Designing a minibinder against a Chryseobacterium VCBS repeat-containing protein

Target, a VCBS repeat-containing protein from Chryseobacterium: MAFNPGWAQQKHEKSVQQQLKNGQGTDDVLEALSGQEFITGDFNGDRQPDTLTVSFVSRIDNSPILINTDLDYDQLIQKTVAKKPILELTSDNLQTLHLNKDNFYILGLDLLQNIGNINTFPGDEIAVILKAADWSGINVCSIYTYSRSGWIKIKETEIREEEIPDIRTRKFKPWKR

Starting minibinder, 68 residues: MEILTPEEAIRKVRENPDNPPEISLKPNISFREAREAKEEIRENLPGFYVYTQYDPEKKAFIVRFRRK

Folding the sequences together gives this model.
């Protein structure tokens, strides 16, 4: 008897996204697919939609870095740092924002958010929190604006891990206070 | 500092919500297991911020509570 395709498809494992989500930490932005996340906005002030795409890749072979959540935290850090990660925001029409430079102690992003135009120059700003591969529980929310010379960090604010959900829901805006 | 399961942690926080204890999850668990434990605790303590911090000496996640 031929295999029933409809039954097999419904019995199929969770989608690749669900399986990767089950293997990730609690931060939605930092699922193992961080190189496939994006935001949109008018970042250069030209009133045209721009797209920023997250790229989280190994500097060694340019392959995407997937966070293996079946490892303990020490192993997770060791394996990720060994890949000398590159974390960037890329675009078809804007200069690349290099988020980690020579800091390899990162596990991706905790936050990437279009926060609207918060200064006097045209264009939306962005808020970014890197997921640090450390033990402190202290995070930095960085605010970037786009200029003719590229991305400029205009503000940094310390935040606590437990505050990040309220930032995601806009209940807390660390760039205002 | 006690090593507790999520169920035990939830009970301890409910017993003393104004001064919840710091607790440790079991050492040497995976990141996924720690995430699942955090989520279970959060789901059962909606009036609290629940955050974890890894202690490399203990090789365990420490769970802290802050009342909303």
């Amino acid at each position: 008897m031929a295999f029933n395709p409809g039954w097999a498809q419904q019995k199929h494992e969770k989608s690749v996204q669900q399986q990767l989500k089950n293997g990730q930490g609690t931060d939605d932005v930092l699922e193992a697919l961080s190189g496939q996340e994006f935001i949109t906005g008018d970042f250069n002030g030209d009133r045209q939609p721009d797209t920023l795409t997250v790229s989280f890749v190994s500097r060694i072979d340019n392959s995407p870095i997937l966070i293996n959540t079946d490892l303990d935290y020490d192993q997770l850090i060791q394996k990720t740092v060994a890949k000398k990660p590159i974390l960037e925001l890329t675009s078809d029409n804007l200069q690349t924002l290099h988020l980690n430079k020579d800091n390899f102690y990162i596990l991706g992003l905790d936050l990437l958010q279009n926060i609207g135009n918060i200064n006097t120059f045209p264009g939306d700003e962005i808020a970014v929190i890197l997921k640090a591969a450390d033990w402190s529980g202290i995070n930095v929310c960085s605010i970037y604006t786009y200029s003719r010379s590229g991305w400029i960090k205009i503000k940094e604010t310390e935040i606590r891990e437990e505050e990040i959900p309220d930032i995601r829901t806009r209940k807390f805006k660390p760039w205002k206070r | 500092m006690e090593i507790l399961t999520p169920e035990e942690a939830i009970r301890k926080v409910r017993e003393n919500p104004d001064n919840p204890p710091e607790i440790s999850l079991k050492p040497n668990i995976s990141f996924r297991e720690a995430r699942e434990a955090k989520e279970e605790i959060r789901e059962n303590l909606p009036g609290f911020y629940v955050y974890t911090q890894y202690d490399p000496e203990k090789k365990a996640f420490i769970v802290r509570f802050r009342r909303k």

The site on the target includes helical residues Y73, D74, L76, E161, E162, P165 and D166, and loop residues E31, L33, T69 to D72, W135 to G137 and R160. The starting binder cannot be placed on the target with confidence. Every structure here is predicted, and every effect reflects a computed interface score, not a measurement. Each step mutates the template, the best design so far.

1. What does F31N, in the binder's second helix, do? Result: The variant is a poorer predicted binder. An aromatic ring gives way to a small polar amide, but neither design docks reliably, so contacts cannot explain the loss. F31 stays.

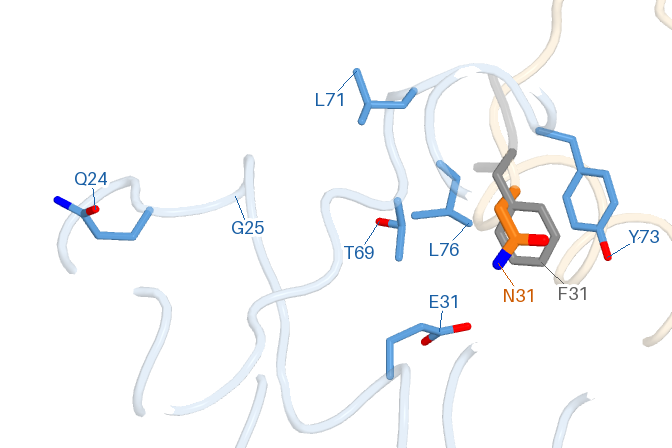
F31N, with the old side chain in gray, the new in orange, and target residues including T69, L71, Y73 and L76 in blue. Each close-up shows one of several predicted models, with close polar atoms joined by dashes; the discussion ignores those that don't recur across predictions.

2. How does R35L, which trades a charge for a hydrophobic group in the same helix, fare? Result: Predicted binding is about the same. The binder's placement remains uncertain, and the template keeps R35.

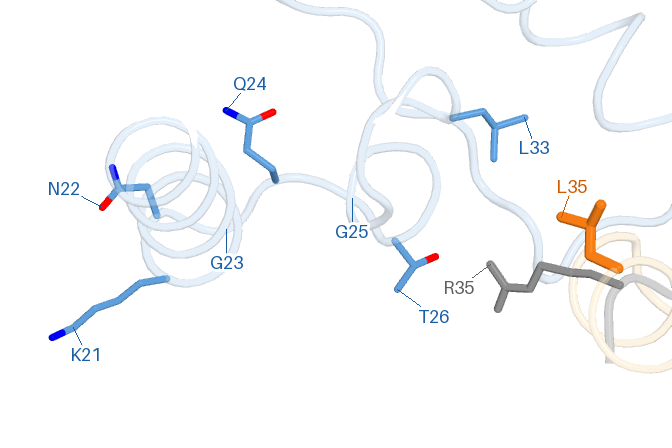
R35L, with target residues K21 to T26 and L33.

3. What happens when Y54F removes a hydroxyl from the first strand? Result: The mutation is computed to be unfavorable and is dropped. The hydroxyl may matter, though there is no dependable pose to show why.

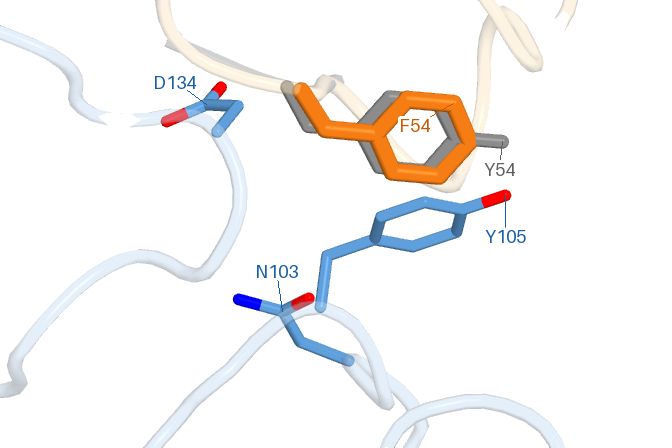
Y54F, with the old binder overlaid on the new pose, beside target N103, Y105 and D134.

4. What about Y54P/F61W, in the first and second strands? Result: The pair is inferior by the score and is set aside. Proline tends to disrupt strands and tryptophan needs extra room, but with two mutations and no reliable pose, the cause stays open.

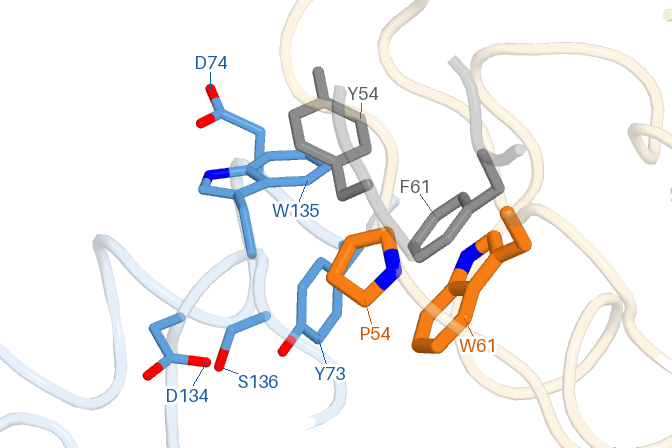
Y54P/F61W, with target Y73, D74 and D134 to S136.

5. How does the binder respond to S30A, in the loop just before the second helix? Result: Predicted binding is stronger. A well-defined pose now appears, with binder A30 resting against target D70. A small nonpolar side chain may let this loop settle more easily than serine does. The variant becomes the template.

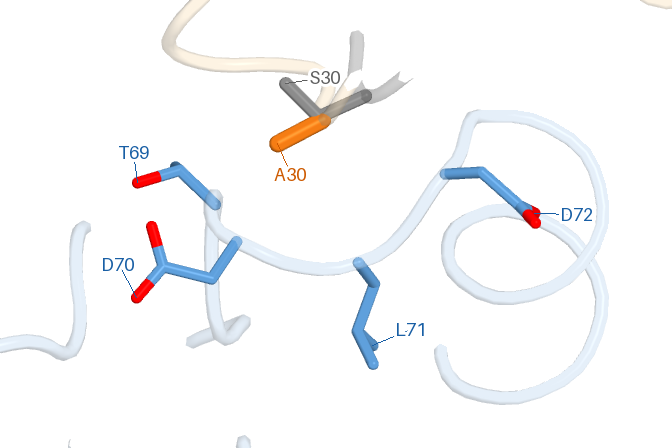
S30A, with target residues T69 to D72.

6. Does P56K, in the loop between the strands, make a difference? Result: It is computed to be roughly neutral. Proline and lysine both lie against target W135, suggesting that the hydrocarbon part of either can serve beside the indole ring. The template retains P56.

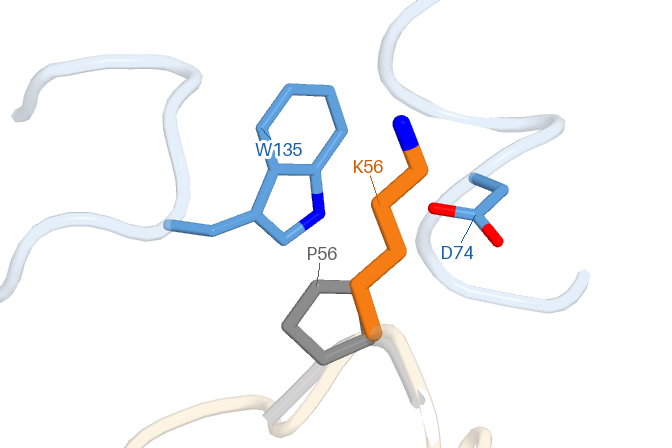
P56K, with target D74 and W135.

7. What follows when F31Y adds a hydroxyl to the second helix? Result: This is a better predicted binder, and the new template. Binder F31 touches target T69, Y73 and L76 and makes main-chain hydrogen bonds with T69 and L71. Tyrosine preserves all this and also reaches target L33, so fuller coverage of a largely hydrophobic patch is a plausible reason.

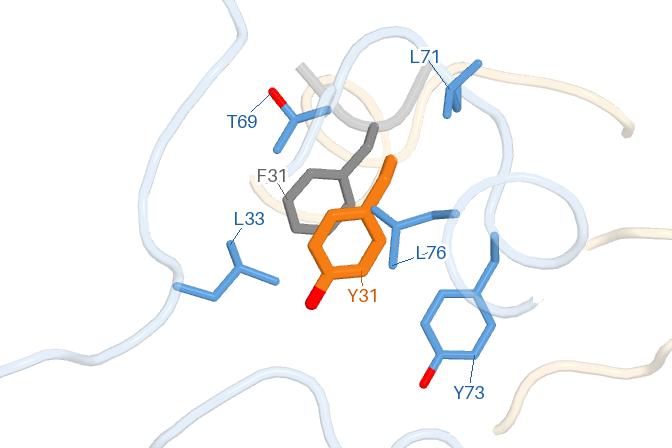
F31Y, with target L33, T69, L71, Y73 and L76.

8. What comes of I3A/A34V, in the N-terminal loop and second helix? Result: The pair is superior by the score, and both mutations are carried forward. Neither position has a persistent target contact before or after. Elsewhere, binder Y49 gains contact with target P165 and binder Y51 with target E161, while binder Y31 loses its packing against target T69. The benefit seems indirect and cannot be assigned to either mutation.

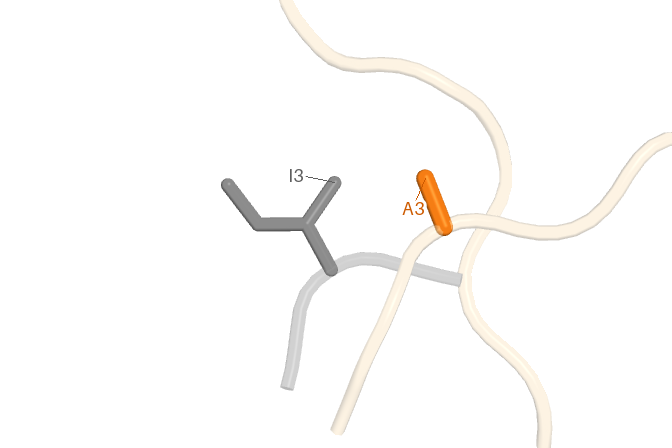
I3A, with no target residue near enough to be drawn.

9. How does Y31T, which puts a short polar side chain in the second helix, compare? Result: Predicted binding is weaker, so Y31 stays. Threonine keeps the main-chain bonds and the contacts with target Y73 and L76, and adds a contact with D72 and hydrogen bonds to the T69 and L71 backbone. Binder K38 and T52 also engage target E161, though binder Y49 leaves target P165. These contacts do not readily explain the loss; perhaps a ring fills the patch better.

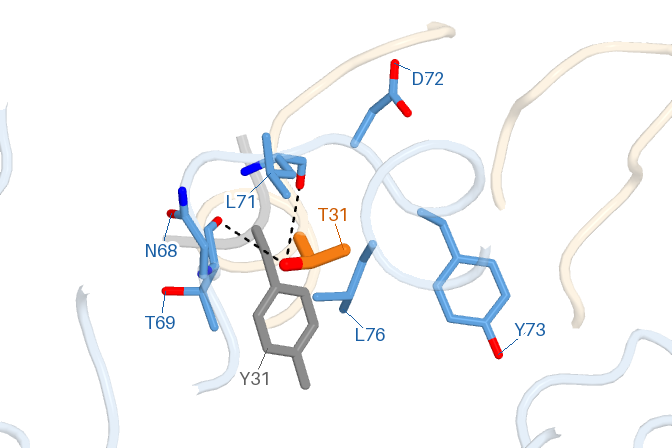
Y31T, with target residues including T69, L71, D72, Y73 and L76.

10. What if Y49R/F61L replaces an aromatic residue in each of the two strands? Result: The variant is a far poorer predicted binder and is discarded. In the template, binder Y49 meets target P165 and binder F61 meets target Y73; afterward, the binder cannot be placed reliably. Aromatic rings pair well with proline and tyrosine, so either loss, or both, could be responsible.

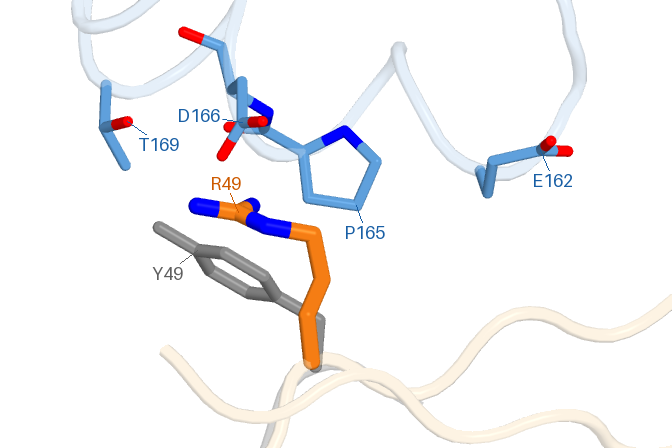
Y49R, with the variant overlaid on the earlier pose, beside target E162, P165, D166 and T169.

11. Where does Y51A/K68R, in the first strand and at the C-terminus, lead? Result: The pair is computed to be favorable and joins the template. Binder Y51 touches target E161 and E162, whereas alanine touches only E162. Binder R68 forms a salt bridge with target D166, where lysine has no lasting partner. The pose shifts: binder K38 and R42 now pair with target E161, binder Y31 regains its packing against target T69, and binder Y49 leaves target P165. Better charge pairing probably helps, though the two mutations' shares are not separated here.

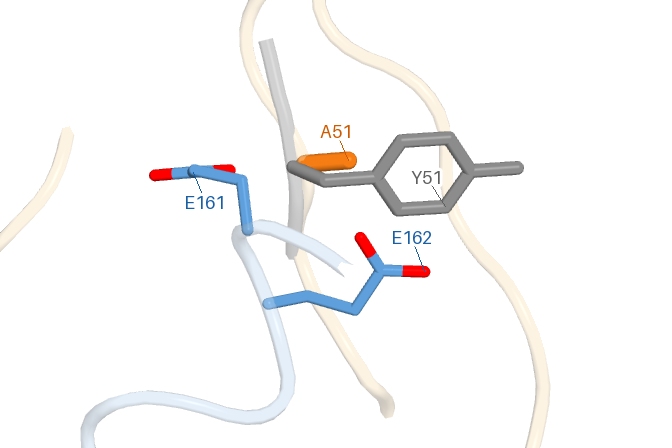
Y51A, with the old binder overlaid on the new pose, beside target E161 and E162.

12. What is the effect of E33L/R35M, which makes two charged positions in the second helix hydrophobic? Result: Predicted binding is much weaker, and the template stands. Beforehand, binder R35 forms a salt bridge with target E31, and binder E33 has no stable target contact. Afterward, the pose becomes uncertain. Losing the bridge may contribute, but so may an effect of E33L on the binder itself.

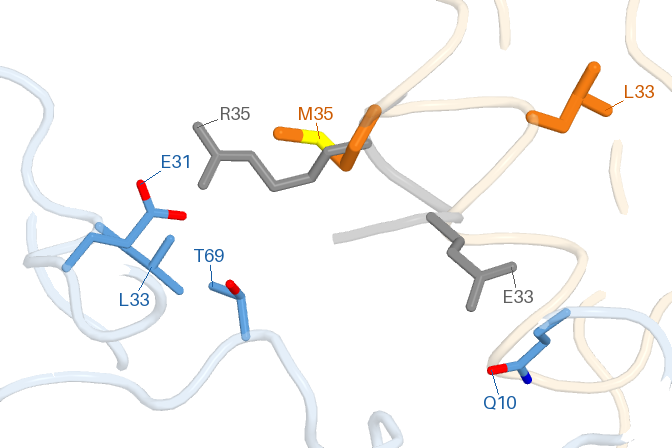
E33L/R35M, with the variant overlaid on the earlier pose, beside target Q10, E31, L33 and T69.

13. What does R68H do at the C-terminus? Result: The variant is inferior by the score, and R68 is kept. Histidine loses the salt bridge with target D166. Binder R42 also loses its bridge to target E161, although binder T52 gains a hydrogen bond there. Arginine's length and dependable positive charge appear to suit this acidic spot.

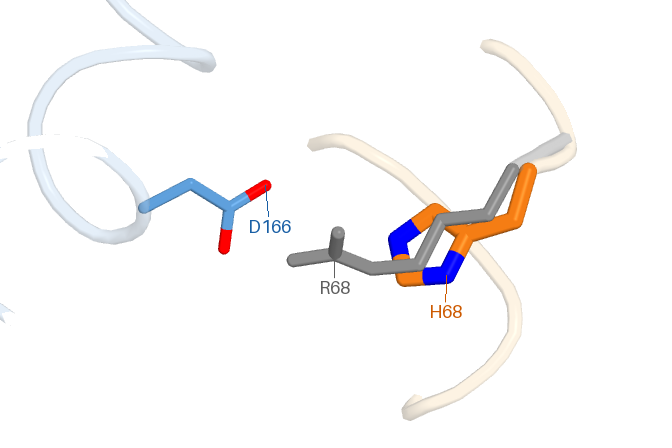
R68H, with target D166.

14. How does R35L/Q53E, in the second helix and first strand, turn out? Result: The score is essentially unchanged, and so the template stays. Leucine gives up the salt bridge with target E31. Binder Q53 hydrogen-bonds to the backbone of target W135, whereas glutamate only grazes that residue. Binder R42 trades its bridge to target E161 for contact with P165. The R35 bridge thus seems dispensable, which casts suspicion on E33L or the methionine in step 12.

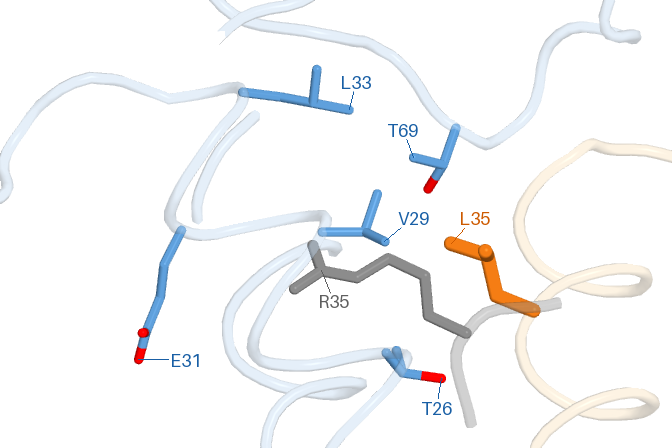
R35L, with target T26, V29, E31, L33 and T69.

15. And K38Q/Q53E, in the same helix and strand? Result: Predicted binding is comparable to the template's, and neither mutation is adopted. Binder Q38 replaces a salt bridge to target E161 with a hydrogen bond and touches target W135. Binder E53 loses the bond to W135 but meets target S136. Target W135 also gains contacts with binder Y31 and T52 while losing Y54 and P56. These exchanges may roughly cancel.

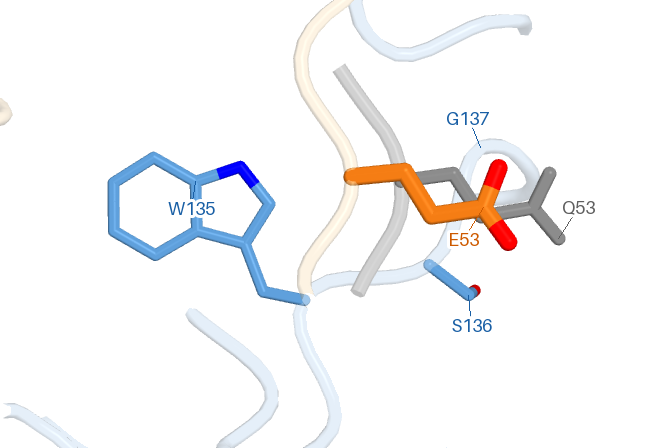
Q53E, with target W135, S136 and G137.

The best design overall is the template from step 11. It carries I3A/S30A/F31Y/A34V/Y51A/K68R, has a confidently modelled interface, and is a far better predicted binder than the start.

Final sequence: MEALTPEEAIRKVRENPDNPPEISLKPNIAYREVREAKEEIRENLPGFYVATQYDPEKKAFIVRFRRR

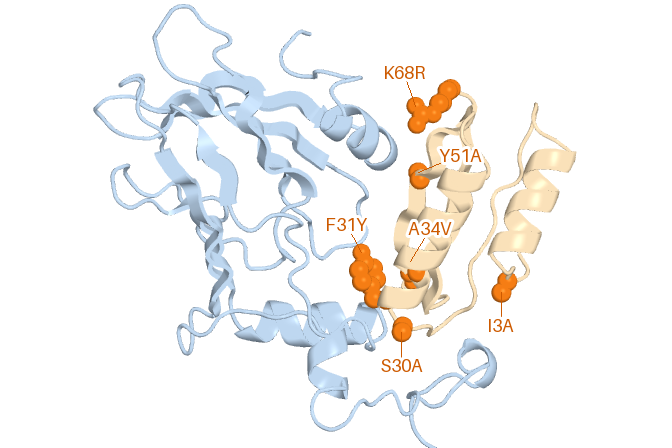
The whole final complex, with the target in pale blue, the binder in pale orange, and side chains that differ from the start as orange spheres.

What, then, does this target want? Around target T69 to L76, the predictions favor a small alanine at binder position 30 and tyrosine at 31, with main-chain hydrogen bonds from binder Y31 and R32. Binder Y54 and F61 lie against target Y73, and binder Y54 and P56 against target W135. The modelled hydrogen bond from binder Y54 to target D74 may explain the preference for tyrosine there. Alanine at binder position 3 and valine at 34 are favored as a pair, without steady target contact.

The target's acidic residues are met by basic ones: binder R32 pairs with target D70, K59 with D74, K38 and R42 with E161, R66 with E162, and R68 with D166. Of these, R68, introduced alongside A51, has the clearest support. Binder positions 35, 38, 53 and 56 tolerate some change. The predictions disfavor short polar residues at binder position 31, histidine at 68, Y54F and Y54P/F61W, and most strongly the pairs Y49R/F61L and E33L/R35M.